Target, a HEPN domain-containing protein: MKDEVKNWIDSARYDFETAENLFASGRYIYTVFMCHLSLEKMIKAKIEEITGKAPPRSHDLEYLLSIAGLSPDKEAEIFISEISNLSIVTRYPGDFHRMLKDFSKVRTEFILNKTKEIIEWIKKCLTP

Starting minibinder, 65 residues: WLLQLLRQFEKDYFENGLFEKETVKEILRPFAEWLRNSGDDDEDESEEEKEEIARRISDFMKALQ

Backbone model:
Amino acid sequence: MKDEVKNWIDSARYDFETAENLFASGRYIYTVFMCHLSLEKMIKAKIEEITGKAPPRSHDLEYLLSIAGLSPDKEAEIFISEISNLSIVTRYPGDFHRMLKDFSKVRTEFILNKTKEIIEWIKKCLTP
Amino acid sequence: WLLQLLRQFEKDYFENGLFEKETVKEILRPFAEWLRNSGDDDEDESEEEKEEIARRISDFMKALQ
């Protein structure tokens, strides 16, 4: 296994574990942030695997998926689009404050579980 | 996103008394990493905003020590 790809995977795992800890502590907005970061790193692992080059410095999950040549199913595609839109929608103070109130335990748990599912799917797309 | 998250995190720690110091460090490192990886982002903050975020993270880390 290439060291750079392994480093991306390990870093993604660490960030997802941080998300799990934050969820357990009831810190849902930060849980969602760490979920985004973990997904981003898993996609970047695939990009590095196929290109042999450092992935783009970008947080745009949909852009990164296209570069990685990953085609998630429709449910996962919708989920990733929704996660990507959170960073755009919460850019402004009023929308951010409203989003803080909207992150319930149930919604955040769904996000956490779906993130784990997609991470595992991306791992299966990686080849030794 | 990052600026709003950081401002809320500062409030949560300093005003609301949430988080242990070690938990704060575990969150600030990902914030700094996010900032460093924003070079090609279509959603880029201005260079002034990036500098403000970096300054706030640095000041936060110093306050923990």

The site was mostly helical. The binder's first helix lay against target I29, Y30, F33 and F96, while its second ran past target L22, M34 and L37 toward a polar edge at K41, S58 and H59. All structures and binding outcomes here were computed, not measured. Each step mutated the template, meaning the best design up to that point.

The first step, W1M+E26D, was expected to leave affinity about the same, and was not kept. At the binder's N-terminus, W1 had covered target I29, F33, L86, S87 and T90, whereas methionine rested only on T90. In helix 2, D26 turned a glancing contact with target Y14 into a hydrogen bond.

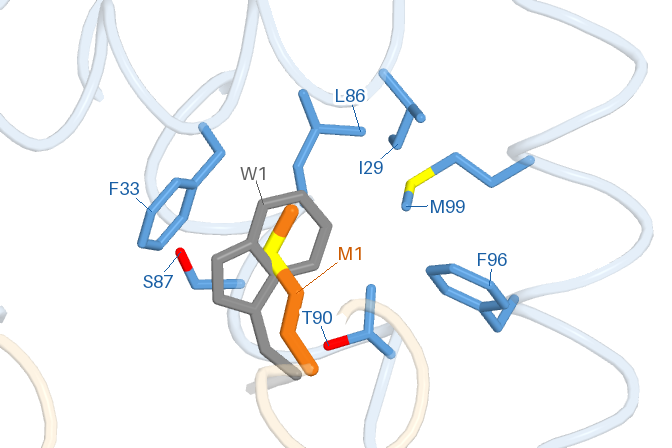
W1M near target I29, F33 and T90, with the old side chain gray, the new one orange and target residues blue. Each close-up shows one of several predicted models, with close polar atoms joined by dashes; a bond that most other predictions lack is treated as absent in the text.

F9L+P30G was expected to enhance affinity and became the template. In helix 1, leucine preserved the packing and backbone hydrogen bond with target Y30. Glycine gave up proline's contact with target M34, but binder I27 and F31 settled against Y30, and E26 against target Y14. Removing proline may have relaxed helix 2, or leucine may have made room around Y30.

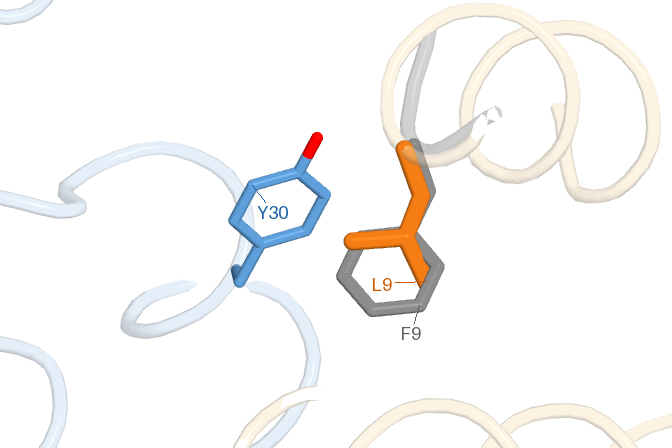
F9L beside target Y30.

With G30F+R36E, expected affinity hardly moved, and the template stayed. Phenylalanine reached target Y14, T18, M34 and L37, but binder E26 and I27 lost their packing, so the ring seems to have traded one patch for another. Position 36 only grazed target R57 with either charge.

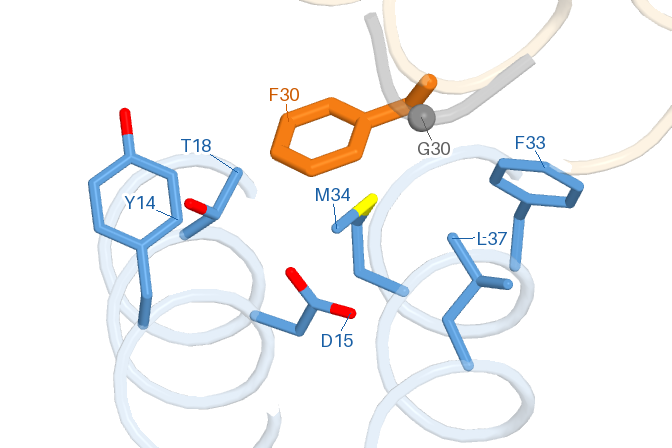
G30F among target Y14, T18, M34 and L37.

L9Y+E33D was expected to reduce affinity and was dropped. D33 kept the salt bridge to target K41 and remained near the like-charged target D15. Y9 still met target Y30, but binder I27 and F31 came away from that ring, suggesting that an aromatic residue at position 9 crowded its neighbours.

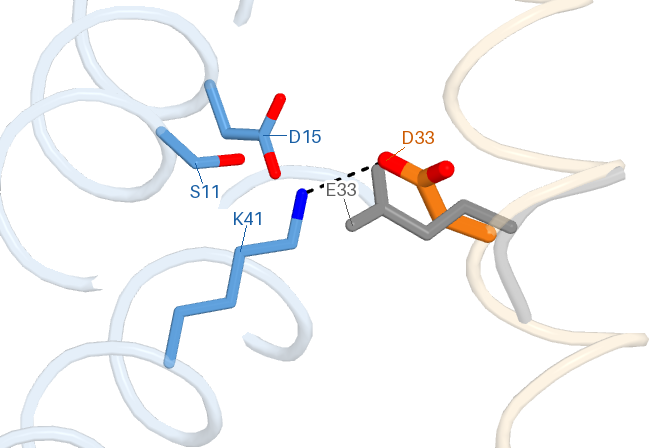
E33D near target S11, D15 and K41.

W1M+N37Q was expected to enhance affinity greatly, and both mutations were carried forward. Methionine lay on target S87 and T90, giving up I29, F33 and L86. At the end of helix 2, glutamine retained asparagine's hydrogen bond to target K44 and its backbone pairing with target S58. These contacts did not explain so large a gain, particularly as W1M had made little difference alongside E26D.

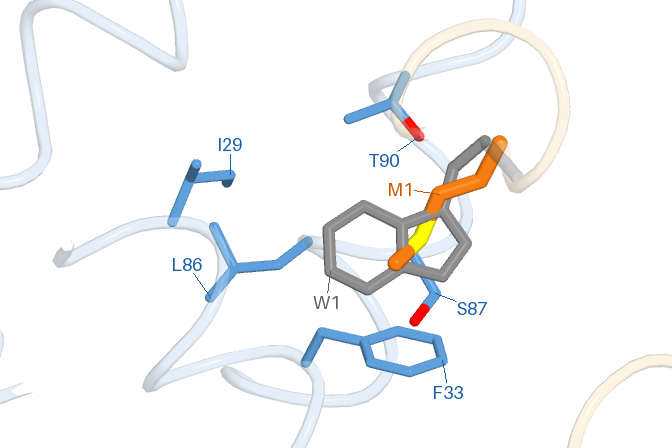
W1M with target I29, F33, L86, S87 and T90.

M1W+Q4E was expected to reduce affinity sharply and was discarded. Tryptophan regained target F33, and E4 in helix 1 touched target P93 as well as F96. The added contact evidently did not pay. The bulky indole may have fitted poorly, or the carboxylate may have been costly against a nonpolar patch.

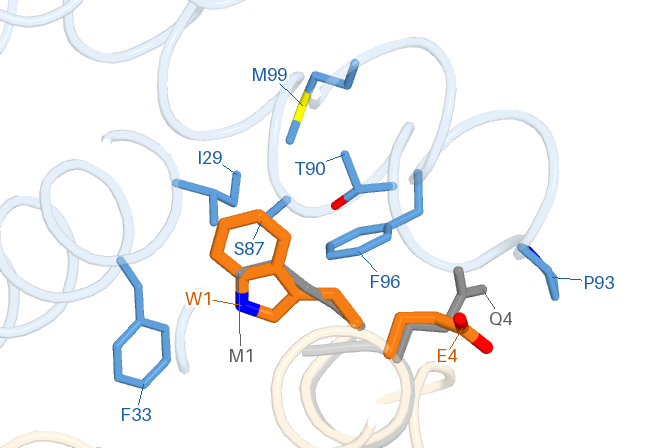
M1W+Q4E near target F33, T90, P93 and F96.

L2A+W34H left expected affinity about level, so the template stood. Alanine in helix 1 lost touch with target F33. Histidine in helix 2 kept the packing and backbone hydrogen bond with target H59 but no longer reached F33 or H36. Both larger side chains thus appeared more replaceable than their contacts suggested.

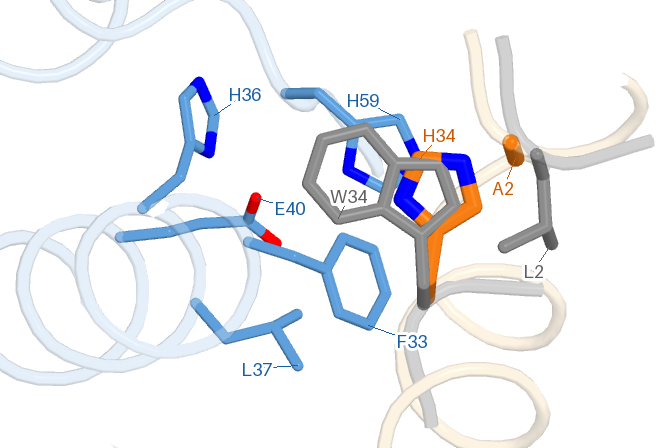
L2A+W34H with target F33, H36 and H59.

The next step, L5M+I27M, was expected to reduce affinity and was not retained. M5 held target I29, F33 and F96 and added Y30, while M27 stayed on target L22 and Y30. Binder F31, however, lost Y30. Branched side chains may suit this hydrophobic centre better than flexible methionines, though the step could not show which position mattered.

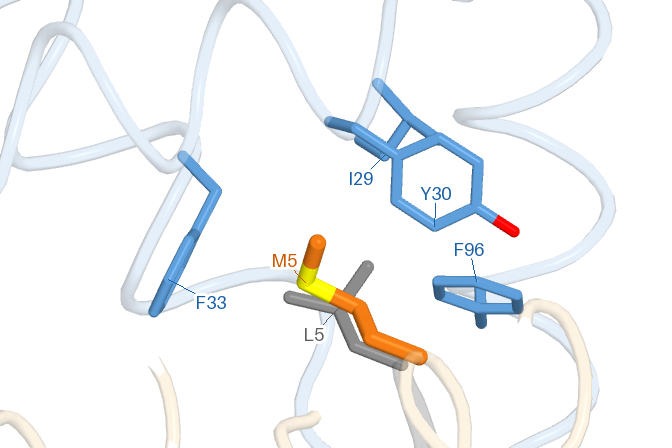
L5M among target I29, Y30, F33 and F96.

For Q4N+Q37N, no real change in affinity was expected, and the template remained. N4 stayed on target F96 and hydrogen-bonded to the backbone of target T90, while binder M1 formed backbone hydrogen bonds with target V89 and T90. N37 bonded to target K44 and S58 just as glutamine had, suggesting that either amide could serve.

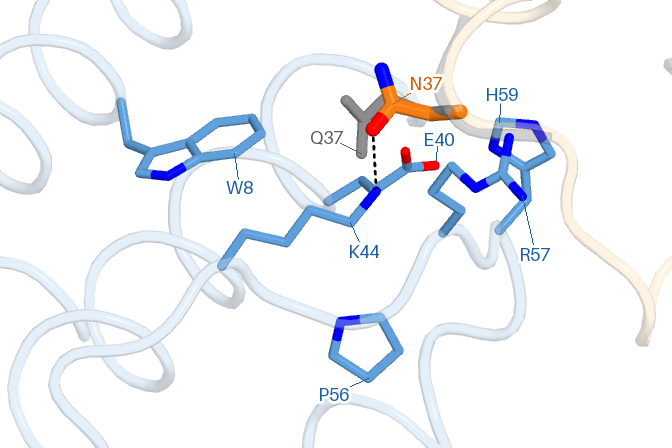
Q37N near target E40, K44, R57 and H59.

L9M+D12W was expected to preserve affinity without improving it, and was set aside. Methionine engaged target Y30 as leucine had. Further along helix 1, tryptophan exchanged aspartate's hydrogen bond to Y30 for packing against target Y30 and L100, while binder L18 left target R27. The gains and losses may have cancelled.

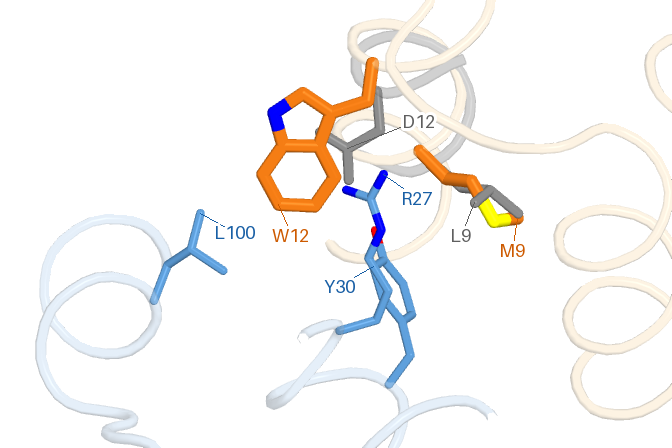
L9M+D12W beside target R27, Y30 and L100.

L9Y+F31Y was expected to reduce affinity by a large margin and was rejected. Y9 lost the backbone hydrogen bond to target Y30, and Y31 kept target F33 but lost Y30. The disturbance spread along helix 1, where L2, Q4 and L5 parted from target F33, F96 and I29, respectively. This snug, largely nonpolar region probably had little room for extra bulk and hydroxyl groups.

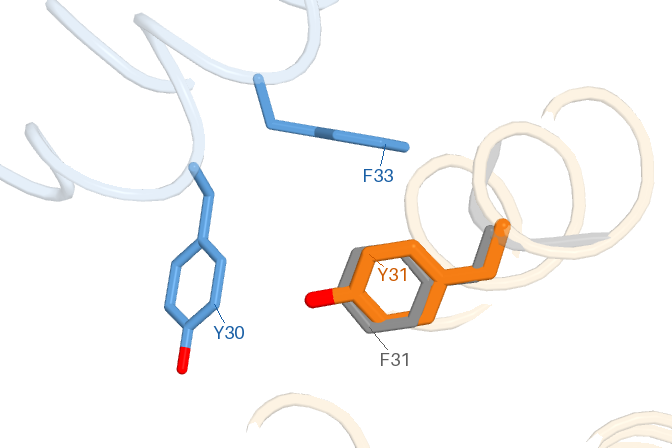
F31Y beside target Y30 and F33.

After R29M+D44E, expected affinity was much as before, and neither mutation was kept. R29 in helix 2 had only brushed target Y14, and methionine found no lasting partner. In the loop beyond that helix, E44 lay against target T90 in place of aspartate's salt bridge to target R91, so that bridge seemed dispensable.

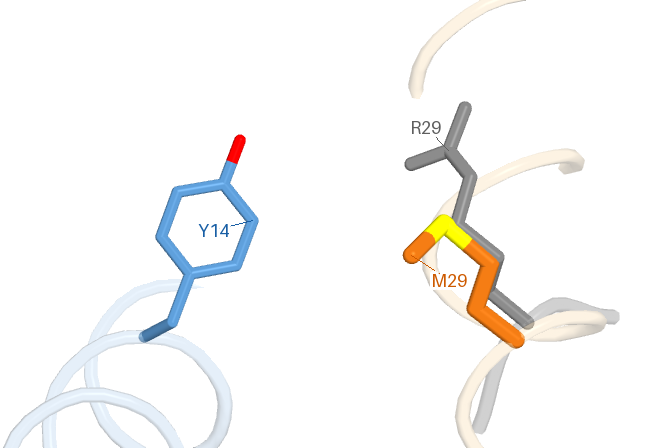
R29M near target Y14.

M1W+D44S was expected to reduce affinity, leaving the template in place. Tryptophan spread onto target I29 and F33, and serine replaced the salt bridge to target R91 with a backbone hydrogen bond. Since the bridge had just been lost without evident cost, tryptophan was the likelier cause, although it was not tested alone.

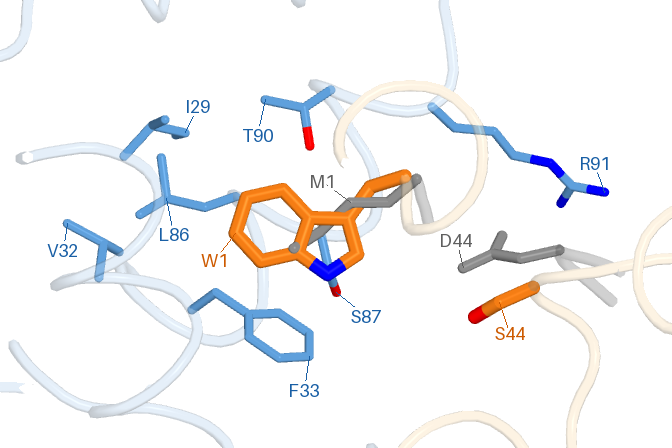
M1W+D44S with target I29, F33, T90 and R91.

R29S+D41N made little difference to expected affinity and was not adopted. Binder R29 and the loop residue D41 had only skimmed target Y14 and R57, respectively, and their replacements made no stable contact. There was probably little to lose at these rim positions.

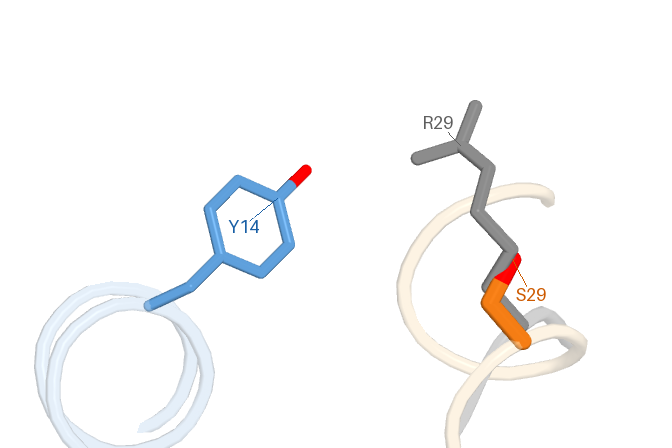
R29S near target Y14.

Q4K+L9F was expected to reduce affinity and went no further. Lysine lay on target F96 as glutamine had, and F9 kept leucine's interactions with target Y30. Binder F31 again lost Y30, consistent with crowding by a ring at position 9, though the new charge at position 4 may also have contributed.

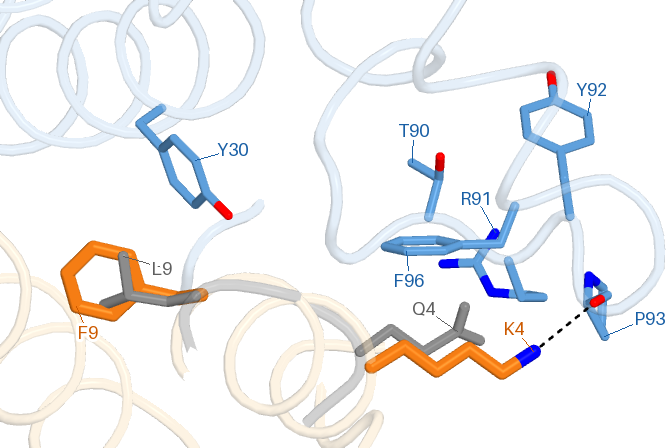
Q4K+L9F with target Y30, P93 and F96.

E26P+G30A was expected to be roughly neutral for affinity, so the template held. Proline, like glutamate, stayed at the fringe of target Y14 and T18. Alanine's methyl group reached target M34 while binder F31 slipped off target Y30, apparently another even exchange along helix 2.

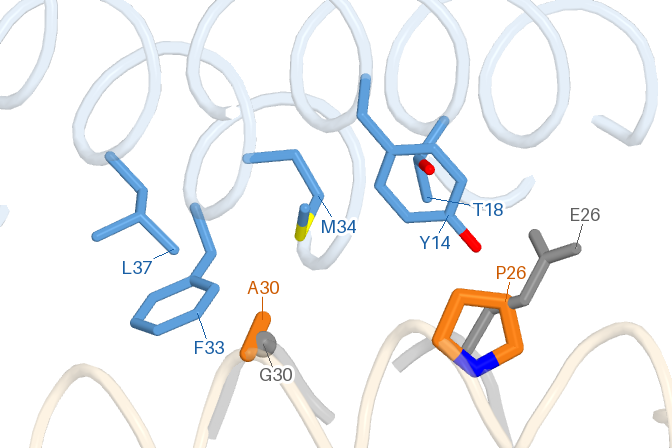
E26P+G30A near target Y14, T18 and M34.

With F31M+Q37N, expected affinity was essentially unchanged, and the pair was not taken up. Methionine kept target F33 but not Y30, which binder L5 now touched, and N37 maintained the bonds to target K44 and S58. A nonpolar side chain without a ring therefore seemed adequate at position 31.

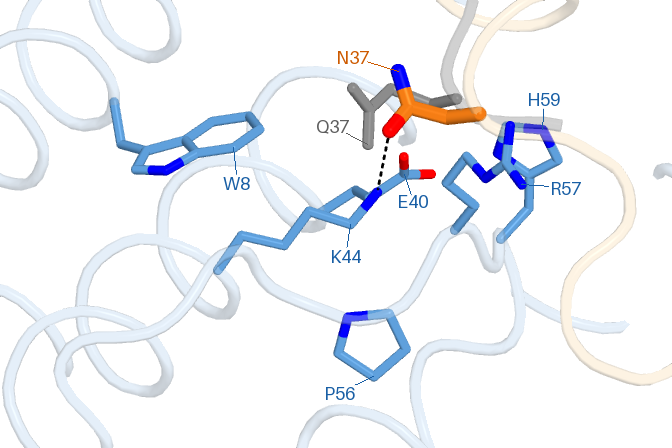
Q37N with target E40, K44, R57 and H59.

The best design was the template from the fifth step. It carried W1M+F9L+P30G+N37Q, had a confidently predicted interface, and was expected to bind far more tightly than the starting minibinder.

Final sequence: MLLQLLRQLEKDYFENGLFEKETVKEILRGFAEWLRQSGDDDEDESEEEKEEIARRISDFMKALQ

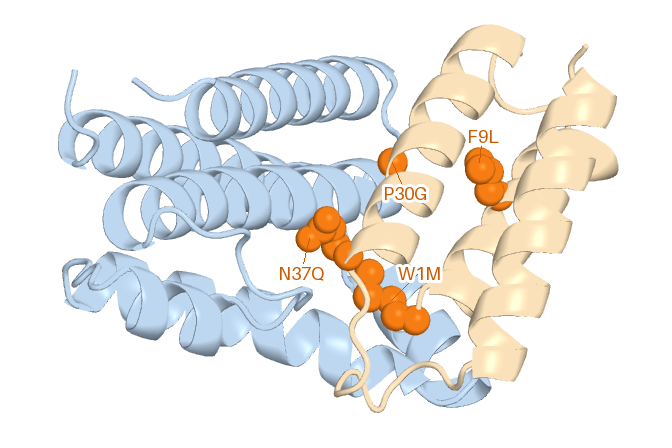
The whole final complex, with the target pale blue, the binder pale orange and the side chains that differ from the start as orange spheres.

Taken together, the predictions favored a compact hydrophobic face around target I29, Y30, F33 and F96, supplied by binder L5, L9, I27 and F31, with F19 alongside. Leucine or methionine suited position 9, phenylalanine or methionine suited 31, and the branched pair at 5 and 27 fared better than methionines. At position 1, methionine against target S87 and T90 generally did better than tryptophan. Position 30 accepted glycine, alanine or phenylalanine. At the polar edge, the favored design paired binder E33 with target K41, an amide residue at 37 with target K44 and S58, and binder W34 and S38 with target H59, although histidine also served at 34. Binder positions 29, 36 and 41 appeared permissive.

The predictions disfavored designs with an aromatic residue at 9, a charge at 4, tyrosine at 31 or tryptophan restored at 1. Because mutations always came in pairs, each of these assignments remains an inference. The broader preference was for side chains that fitted together around target Y30 and F33, since simply touching more of the target did not reliably raise predicted affinity.